# Shaping an antibody Fv against a bacterial recombinase

The target, from a bacterial tyrosine-type recombinase/integrase: MKEDKRPVKSLTNTQIKKLLPASKPYQTLQIRILLVLGTGLRHGDIEASRISDIDFENSFVTTRSKKTRKSMGSRPVPIRIMEEVKKHVSVLDPKQERIFIDRFNRYRWDQIREILGLSDLKFHDLH

The starting Fv, with heavy (HC) and light (LC) chains: VH: EVQLVESGGGLVQPGGSLRLSCAASGFSIYDDIIHWVRQAPGKGLEWVAYIWPEVDHTYYADSVKGRFTISADTSKNTAYLQMNSLRAEDTAVYYCARNNLYGNPAKDPLFLPDYWGQGTLVTVSS VL: DIQMTQSPSSLSASVGDRVTITCRASQSIYDDLAWYQQKPGKAPKLLIYSASNLQSGVPSRFSGSRSGTDFTLTISSLQPEDFATYYCQQAYSRPPTFGQGTKVEIK

Folding the sequences together gives this model.
């Protein structure tokens, strides 16, 4: 994991608006993008997130320390982002615990960046 | 039912212009990528350009860049190819083709035309 | 640009034969390879996407495979309606590029 802990840097609202439709062909990548933007969590924390950490009714995501097993707090998530996450989760295997069981698709992420002219943007820069 | 109907082809002199139309039905062109691909008589397929209306993005083959312009009118569900400064080597059947971004989203490449129109012939000759 | 080289340029075969067409990419394109069928006077029709996935409505006698940068379209038992020209196309990077085509003639 890179050490950058800052929020998404240098993205304009226009760039964000193009990034989301451009990721629609790659649903799990799009949900990753939405969660990072909506929660501000790091990429690694998003990859480790569990479905049980999401409060769909109140639109919060609970963060947990893996080392201490304690809740580190809850973060509000915009309702529109949560609606998309809920749609995604609703079609998953009911026994699935993590939001993502596939690998982060760096190859497709790189294609989208090339198309949008965002070649210096790394995924972890989104948070 | 998905349908793509090209029109606007014809005979034109070198240096002239034509505008091709690709009228779509059965889906919204806003949601997909529309490609133009051409085929010279007796030859293979050559990609020309694409438009991705939702992300406001276009891309052109080097052989047509600066001479051709692709556009879309989503209210008419129609894509266009404006061809200027035409040359004899532009003589071809021009196909428009849909790249369905939602058919197999986890595995589909961005540059996969999966439904093609019937084509329209452009002949550039003195 | 990524070059796609097809072989053979043409072949003749009898109904029932197993037919194999190959396509080589000039660099790695992973599985981002499609196969198209084009009959005379008609538009191309997508057969195979992502190297090995059969498009809906395409007969199961068609299949695709990959070994490195070499891709293969196989028709397991050639039928009279399979007379056509076949094209591969890489979908990995811009610009999308096609092989030069393989004409399949039925004896």

Numbering is sequential along each chain, and residues without an HC or LC label belong to the target. The site includes a stretch from Lys18 to Tyr26 and a helical face from Tyr107 to Leu116. HC CDR-H2 and CDR-H3 contact both, while the LC meets the helical face. All structures and outcomes here come from a prediction model, so real binding may differ.

## Step 1: HC V55I

HC Val55, in CDR-H2, rests against Pro21 and Ala22. What does one more carbon do?

Predicted affinity increases, making this the best design so far. HC Ile55 keeps both contacts, packs on Lys18 and forms a backbone hydrogen bond with it. The longer side chain probably covers this patch more fully. Elsewhere, HC Leu110 gains a backbone hydrogen bond to Tyr26, and HC Lys107 loses one to Arg108.

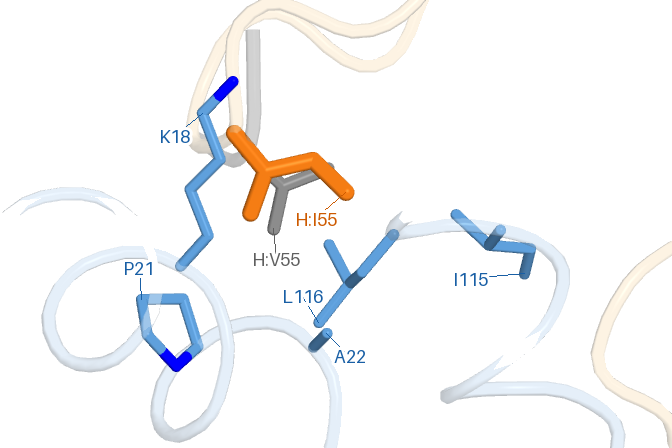
HC V55I near Lys18, Pro21 and Ala22, with the old side chain gray, the new one orange and target residues blue. Dashes in these pictures mark polar contacts in a single prediction; the discussion ignores those that don't recur across predictions.

## Step 2: HC A106M

HC Ala106, in CDR-H3, only grazes Pro25. How does a longer side chain fare?

Predicted affinity is essentially unchanged, and the mutation is dropped. HC Met106 reaches Thr28, and the HC Lys107 bond to Arg108 returns. A flexible side chain at the rim may bury too little surface to matter.

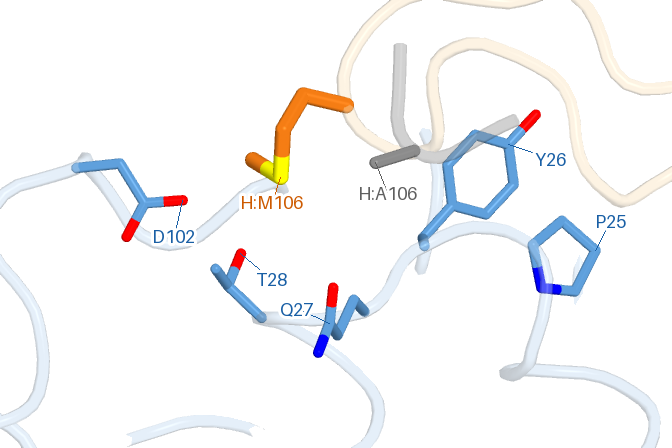
HC A106M beside Pro25, Tyr26, Gln27 and Thr28.

## Step 3: HC E54M/D56F and LC Y92N

HC Glu54 packs on Pro21 and forms a salt bridge with Lys24, while HC Asp56 brushes Lys18. LC Tyr92, in CDR-L3, lies against Tyr107 and bonds to Gln111 through its backbone. What happens when all three change?

Predicted affinity decreases sharply, and the set is discarded. The model finds no reliable binding arrangement. Removing two acids beside target lysines could be responsible, but no single mutation can be blamed.

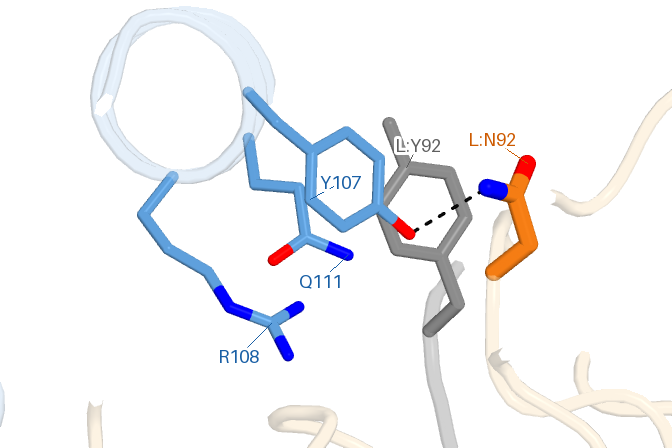
LC Y92N with Tyr107, Arg108 and Gln111.

## Step 4: HC W52N

HC Trp52, in CDR-H2, spans Ala22 and Ile115. Can a small polar residue take its place?

Predicted affinity decreases, so tryptophan stays. HC Asn52 hydrogen-bonds to the Ile115 backbone, but the Fv shifts. HC Glu54 leaves Pro21 and Lys24 to pair with Lys18, HC Ile55 loses its Lys18 bond and touches Leu116, and HC Ile33 meets Ile115. The broad ring probably seats the loop in a way that one hydrogen bond cannot.

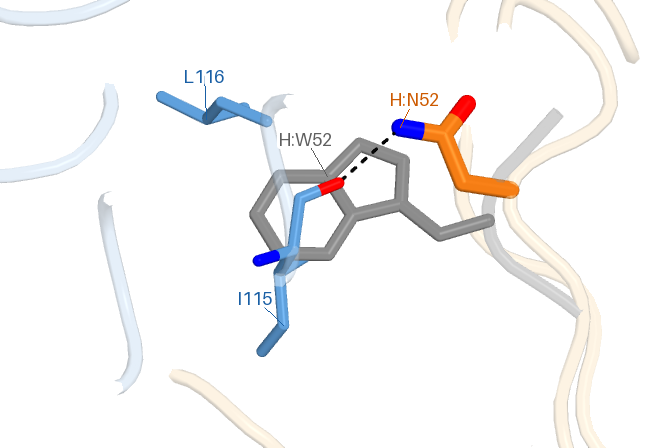
HC W52N near Ile115 and Leu116, with the old binder overlaid on the new pose.

## Step 5: HC Y102E/A106M and LC Y92N

In CDR-H3, HC Tyr102 lightly touches Lys24, and HC Ala106 skims Pro25. LC Tyr92 contacts Tyr107 and Gln111. What follows from this combination?

Predicted affinity holds roughly level, and none of it is kept. Neither new HC residue makes a lasting contact. LC Asn92 loses the Tyr107 packing but retains the backbone bond to Gln111. Its tolerance here points toward the CDR-H2 mutations as the trouble in step 3.

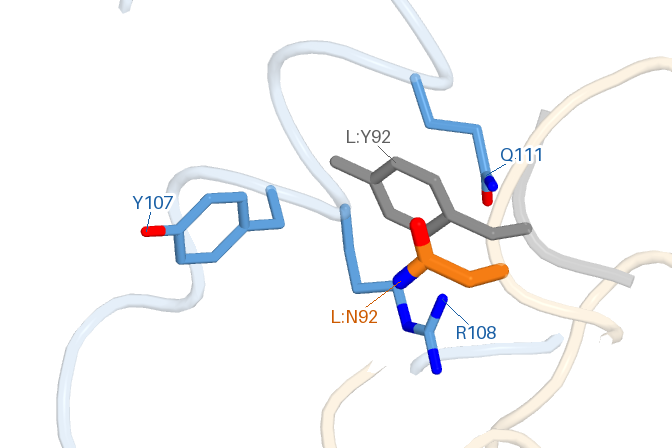
LC Y92N alongside Tyr107, Arg108 and Gln111.

## Step 6: LC Y30V

LC Tyr30, in CDR-L1, packs on Tyr107. How much does that aromatic pairing matter?

Predicted affinity barely moves, and the best design so far stands. LC Val30 has no persistent target contact, while HC Lys107 regains its bond to Arg108. The ring's contribution appears small or easily offset.

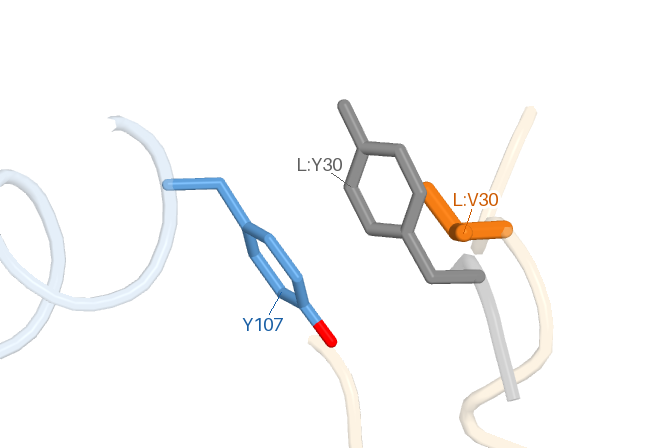
LC Y30V next to Tyr107.

## Step 7: HC L101F/L110M and LC Y92W

In CDR-H3, HC Leu101 touches Pro25, while HC Leu110 packs on Pro25, Tyr26 and Ile115 and bonds to Tyr26 through its backbone. LC Tyr92 meets Tyr107 and Gln111. What do these hydrophobic exchanges do?

Predicted affinity is about the same, so they are set aside. HC Phe101 still touches Pro25, HC Met110 trades Pro25 for Gln111, and LC Trp92 adds packing on Gln111. The new residues seem to do much the same jobs as the old.

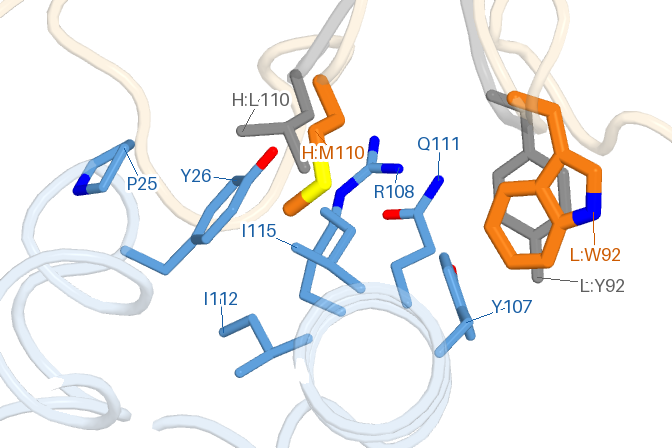
HC L110M and LC Y92W among Pro25, Tyr26, Tyr107, Gln111 and Ile115.

## Step 8: HC Y50N

HC Tyr50, in CDR-H2, makes only glancing contact with Ile115. What is the effect of shrinking it?

Predicted affinity decreases steeply, and tyrosine is retained. No dependable pose emerges. So slight a contact does not explain the loss; the ring may instead support neighboring binding loops within the Fv.

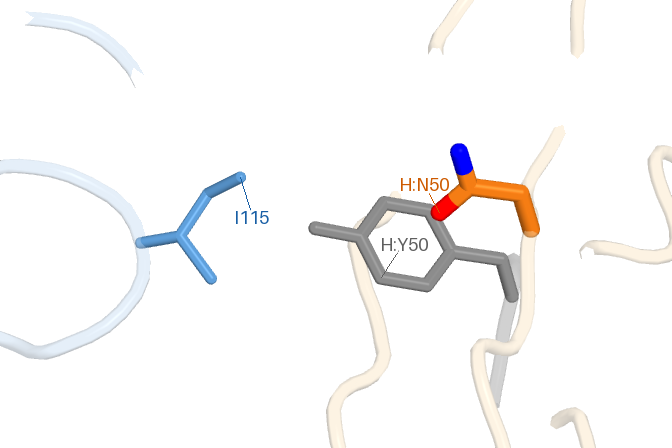
HC Y50N near Ile115.

## Step 9: LC D32E

LC Asp32, in CDR-L1, forms a salt bridge with Arg108. What changes with the same charge on a longer arm?

Predicted affinity decreases, and the mutation is rejected. LC Glu32 keeps the bridge and both packs on and hydrogen-bonds to Tyr107, while HC Leu110 loses touch with Pro25. These contacts give no clear explanation, though the extra length may disturb the fit nearby.

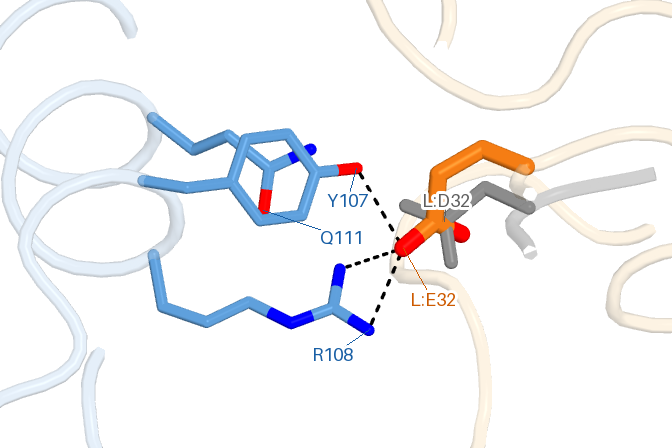
LC D32E with Tyr107, Arg108 and Gln111.

## Step 10: HC D56M/P109E and LC Y30V

HC Asp56 lies at the edge of Lys18, HC Pro109 in CDR-H3 grazes Tyr26 and Arg108, and LC Tyr30 rests on Tyr107. How does replacing all three turn out?

There is a large decrease in predicted affinity, and nothing is carried forward. The model cannot place the Fv with confidence. LC Y30V was tolerated alone, which casts suspicion on the HC pair. As in step 3, HC Asp56 becomes hydrophobic, but neither step isolates that change.

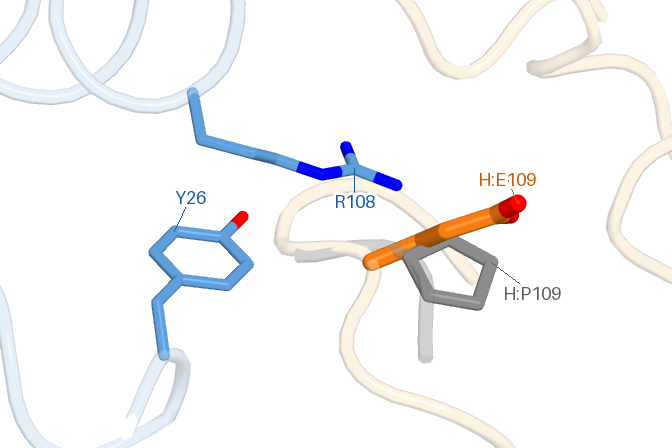
HC P109E beside Tyr26 and Arg108.

## Step 11: LC Y92K

LC Tyr92 packs on Tyr107 and makes a backbone hydrogen bond to Gln111. How does lysine compare?

Predicted affinity increases, and LC Y92K joins HC V55I in the best design so far. LC Lys92 makes the same contacts, as its long hydrocarbon stem can lie against a ring. The contacts alone do not account for the gain.

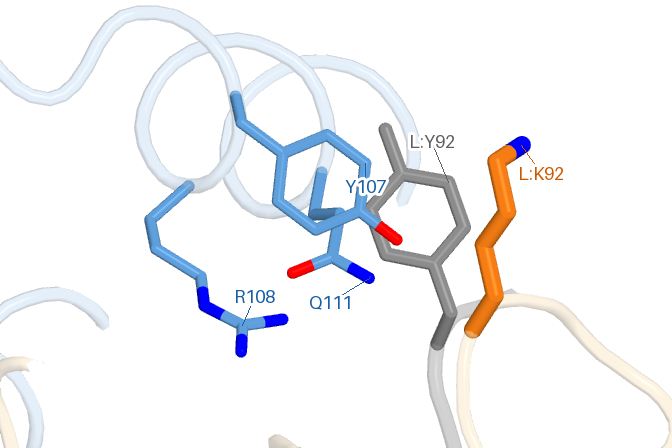
LC Y92K near Tyr107, Arg108 and Gln111.

## Step 12: HC D108I/P109S/L110Y

The backbone of HC Asp108 bonds to Tyr26 and Arg108, which HC Pro109 only brushes. HC Leu110 packs on Pro25, Tyr26 and Ile115, with a backbone bond to Tyr26. What comes of rewriting this part of CDR-H3?

Predicted affinity increases, and all three enter the best design so far. HC Ile108 preserves the backbone bonds, and HC Ser109 hydrogen-bonds to Arg108. HC Tyr110 packs on Tyr26, Arg108, Gln111, Ile112 and Ile115 and bonds to the Ala22 backbone. LC Ala91 and LC Arg94 gain backbone bonds to Gln111 and Glu114, respectively. Fuller packing between the two parts of the site is a plausible cause, though credit belongs to the set.

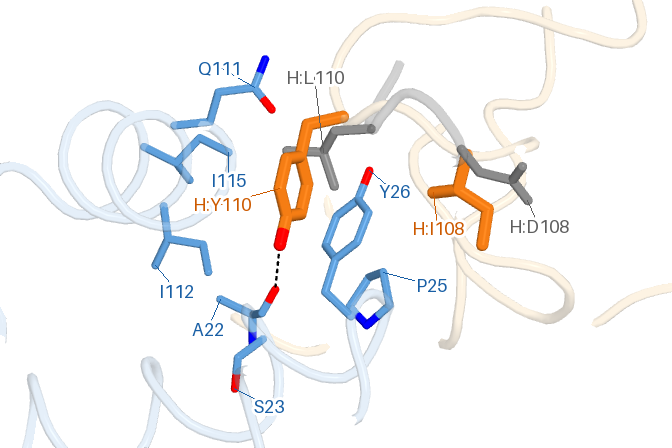
HC L110Y and D108I among Ala22, Pro25, Tyr26, Gln111, Ile112 and Ile115.

## Step 13: HC Y102S/Y110F and LC R94S

HC Tyr102 packs on Lys24, and HC Tyr110 links Ala22 and Tyr26 to the helical face. LC Arg94, in CDR-L3, packs on and hydrogen-bonds to Glu114 and Ile115. What does trimming all three do?

Predicted affinity shows little change, and the mutations are not adopted. Neither serine holds a steady contact. HC Phe110 loses Ala22 and Arg108 but keeps the remaining packing, suggesting that the ring matters more than the hydroxyl. New contacts may compensate: HC Ile108 touches Pro25, and LC Ser93 bonds to Glu114.

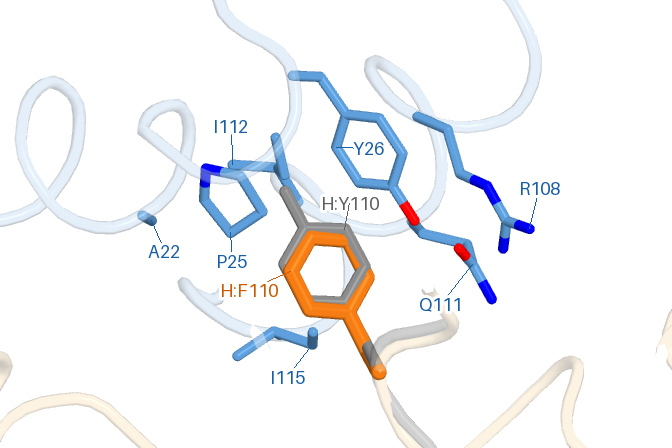
HC Y110F with Ala22, Tyr26, Gln111, Ile112 and Ile115.

## Step 14: HC Y110Q and LC A91Q/K92L

HC Tyr110 sits between Tyr26 and the helical face. LC Ala91 and LC Lys92 bond to Gln111 through their backbones, and the lysine also packs on Tyr107. How do two glutamines and a leucine fare?

Predicted affinity decreases markedly, leaving the best design so far in place. HC Gln110 contacts only Pro25 and Tyr26, LC Gln91 loses the Gln111 bond, and HC Trp52 moves from Ile115 to Pro25. LC Leu92 keeps its predecessor's contacts and adds a backbone bond to Arg108. Lost hydrophobic packing around Ile115 is a likely contributor, although the mutations are not separated.

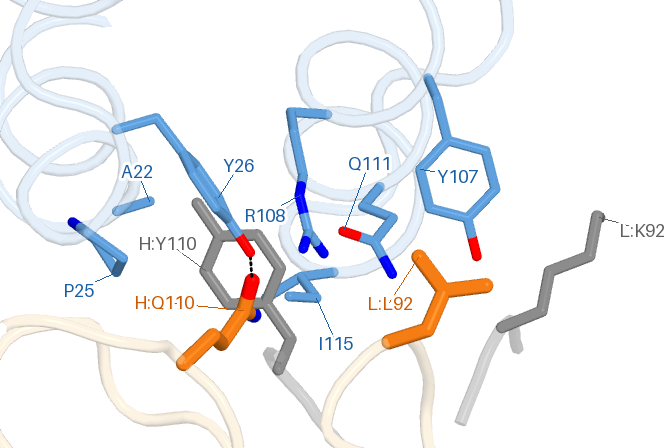
HC Y110Q and LC K92L near Pro25, Tyr26, Tyr107, Gln111 and Ile115.

## The resulting design

The best design overall carries HC V55I/D108I/P109S/L110Y and LC Y92K. Its predicted affinity is far above that of the start, and its interface is modelled with confidence.

Its sequence is: VH: EVQLVESGGGLVQPGGSLRLSCAASGFSIYDDIIHWVRQAPGKGLEWVAYIWPEIDHTYYADSVKGRFTISADTSKNTAYLQMNSLRAEDTAVYYCARNNLYGNPAKISYFLPDYWGQGTLVTVSS VL: DIQMTQSPSSLSASVGDRVTITCRASQSIYDDLAWYQQKPGKAPKLLIYSASNLQSGVPSRFSGSRSGTDFTLTISSLQPEDFATYYCQQAKSRPPTFGQGTKVEIK

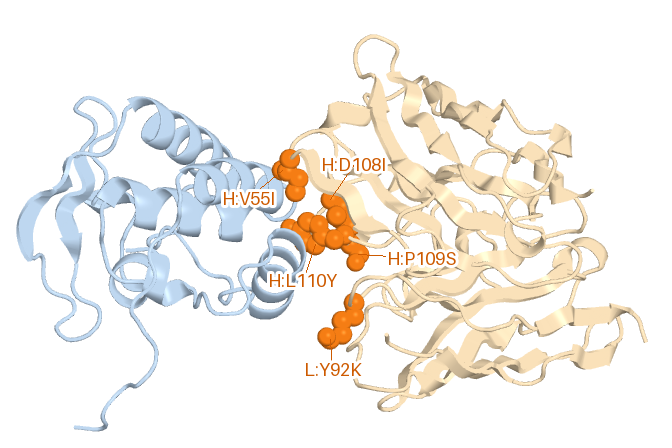
The final complex, with the target pale blue, the binder pale orange and side chains that differ from the start as orange spheres.

## What this target wants

The predictions favor a hydrophobic center around Ile115, with tryptophan at HC 52 and a nonpolar or aromatic side chain at HC 110. Tyrosine or phenylalanine there, alongside HC Ile108 and HC Ser109, reaches from Tyr26 to Ile112. Isoleucine at HC 55 suits Lys18 and Pro21.

Around this center, they favor the short acid LC Asp32 opposite Arg108, lysine at LC 92 against Tyr107, and backbone bonds from CDR-L3 to Gln111. Keeping HC Glu54 and HC Asp56 near the target's lysines is prudent, though that evidence comes from combined mutations. HC 102, HC 106 and LC 30 appear more forgiving.

The changes to avoid, on these predictions, are small polar replacements for HC Tyr50 or HC Trp52, a longer acid at LC 32 and, less certainly, glutamine at HC 110.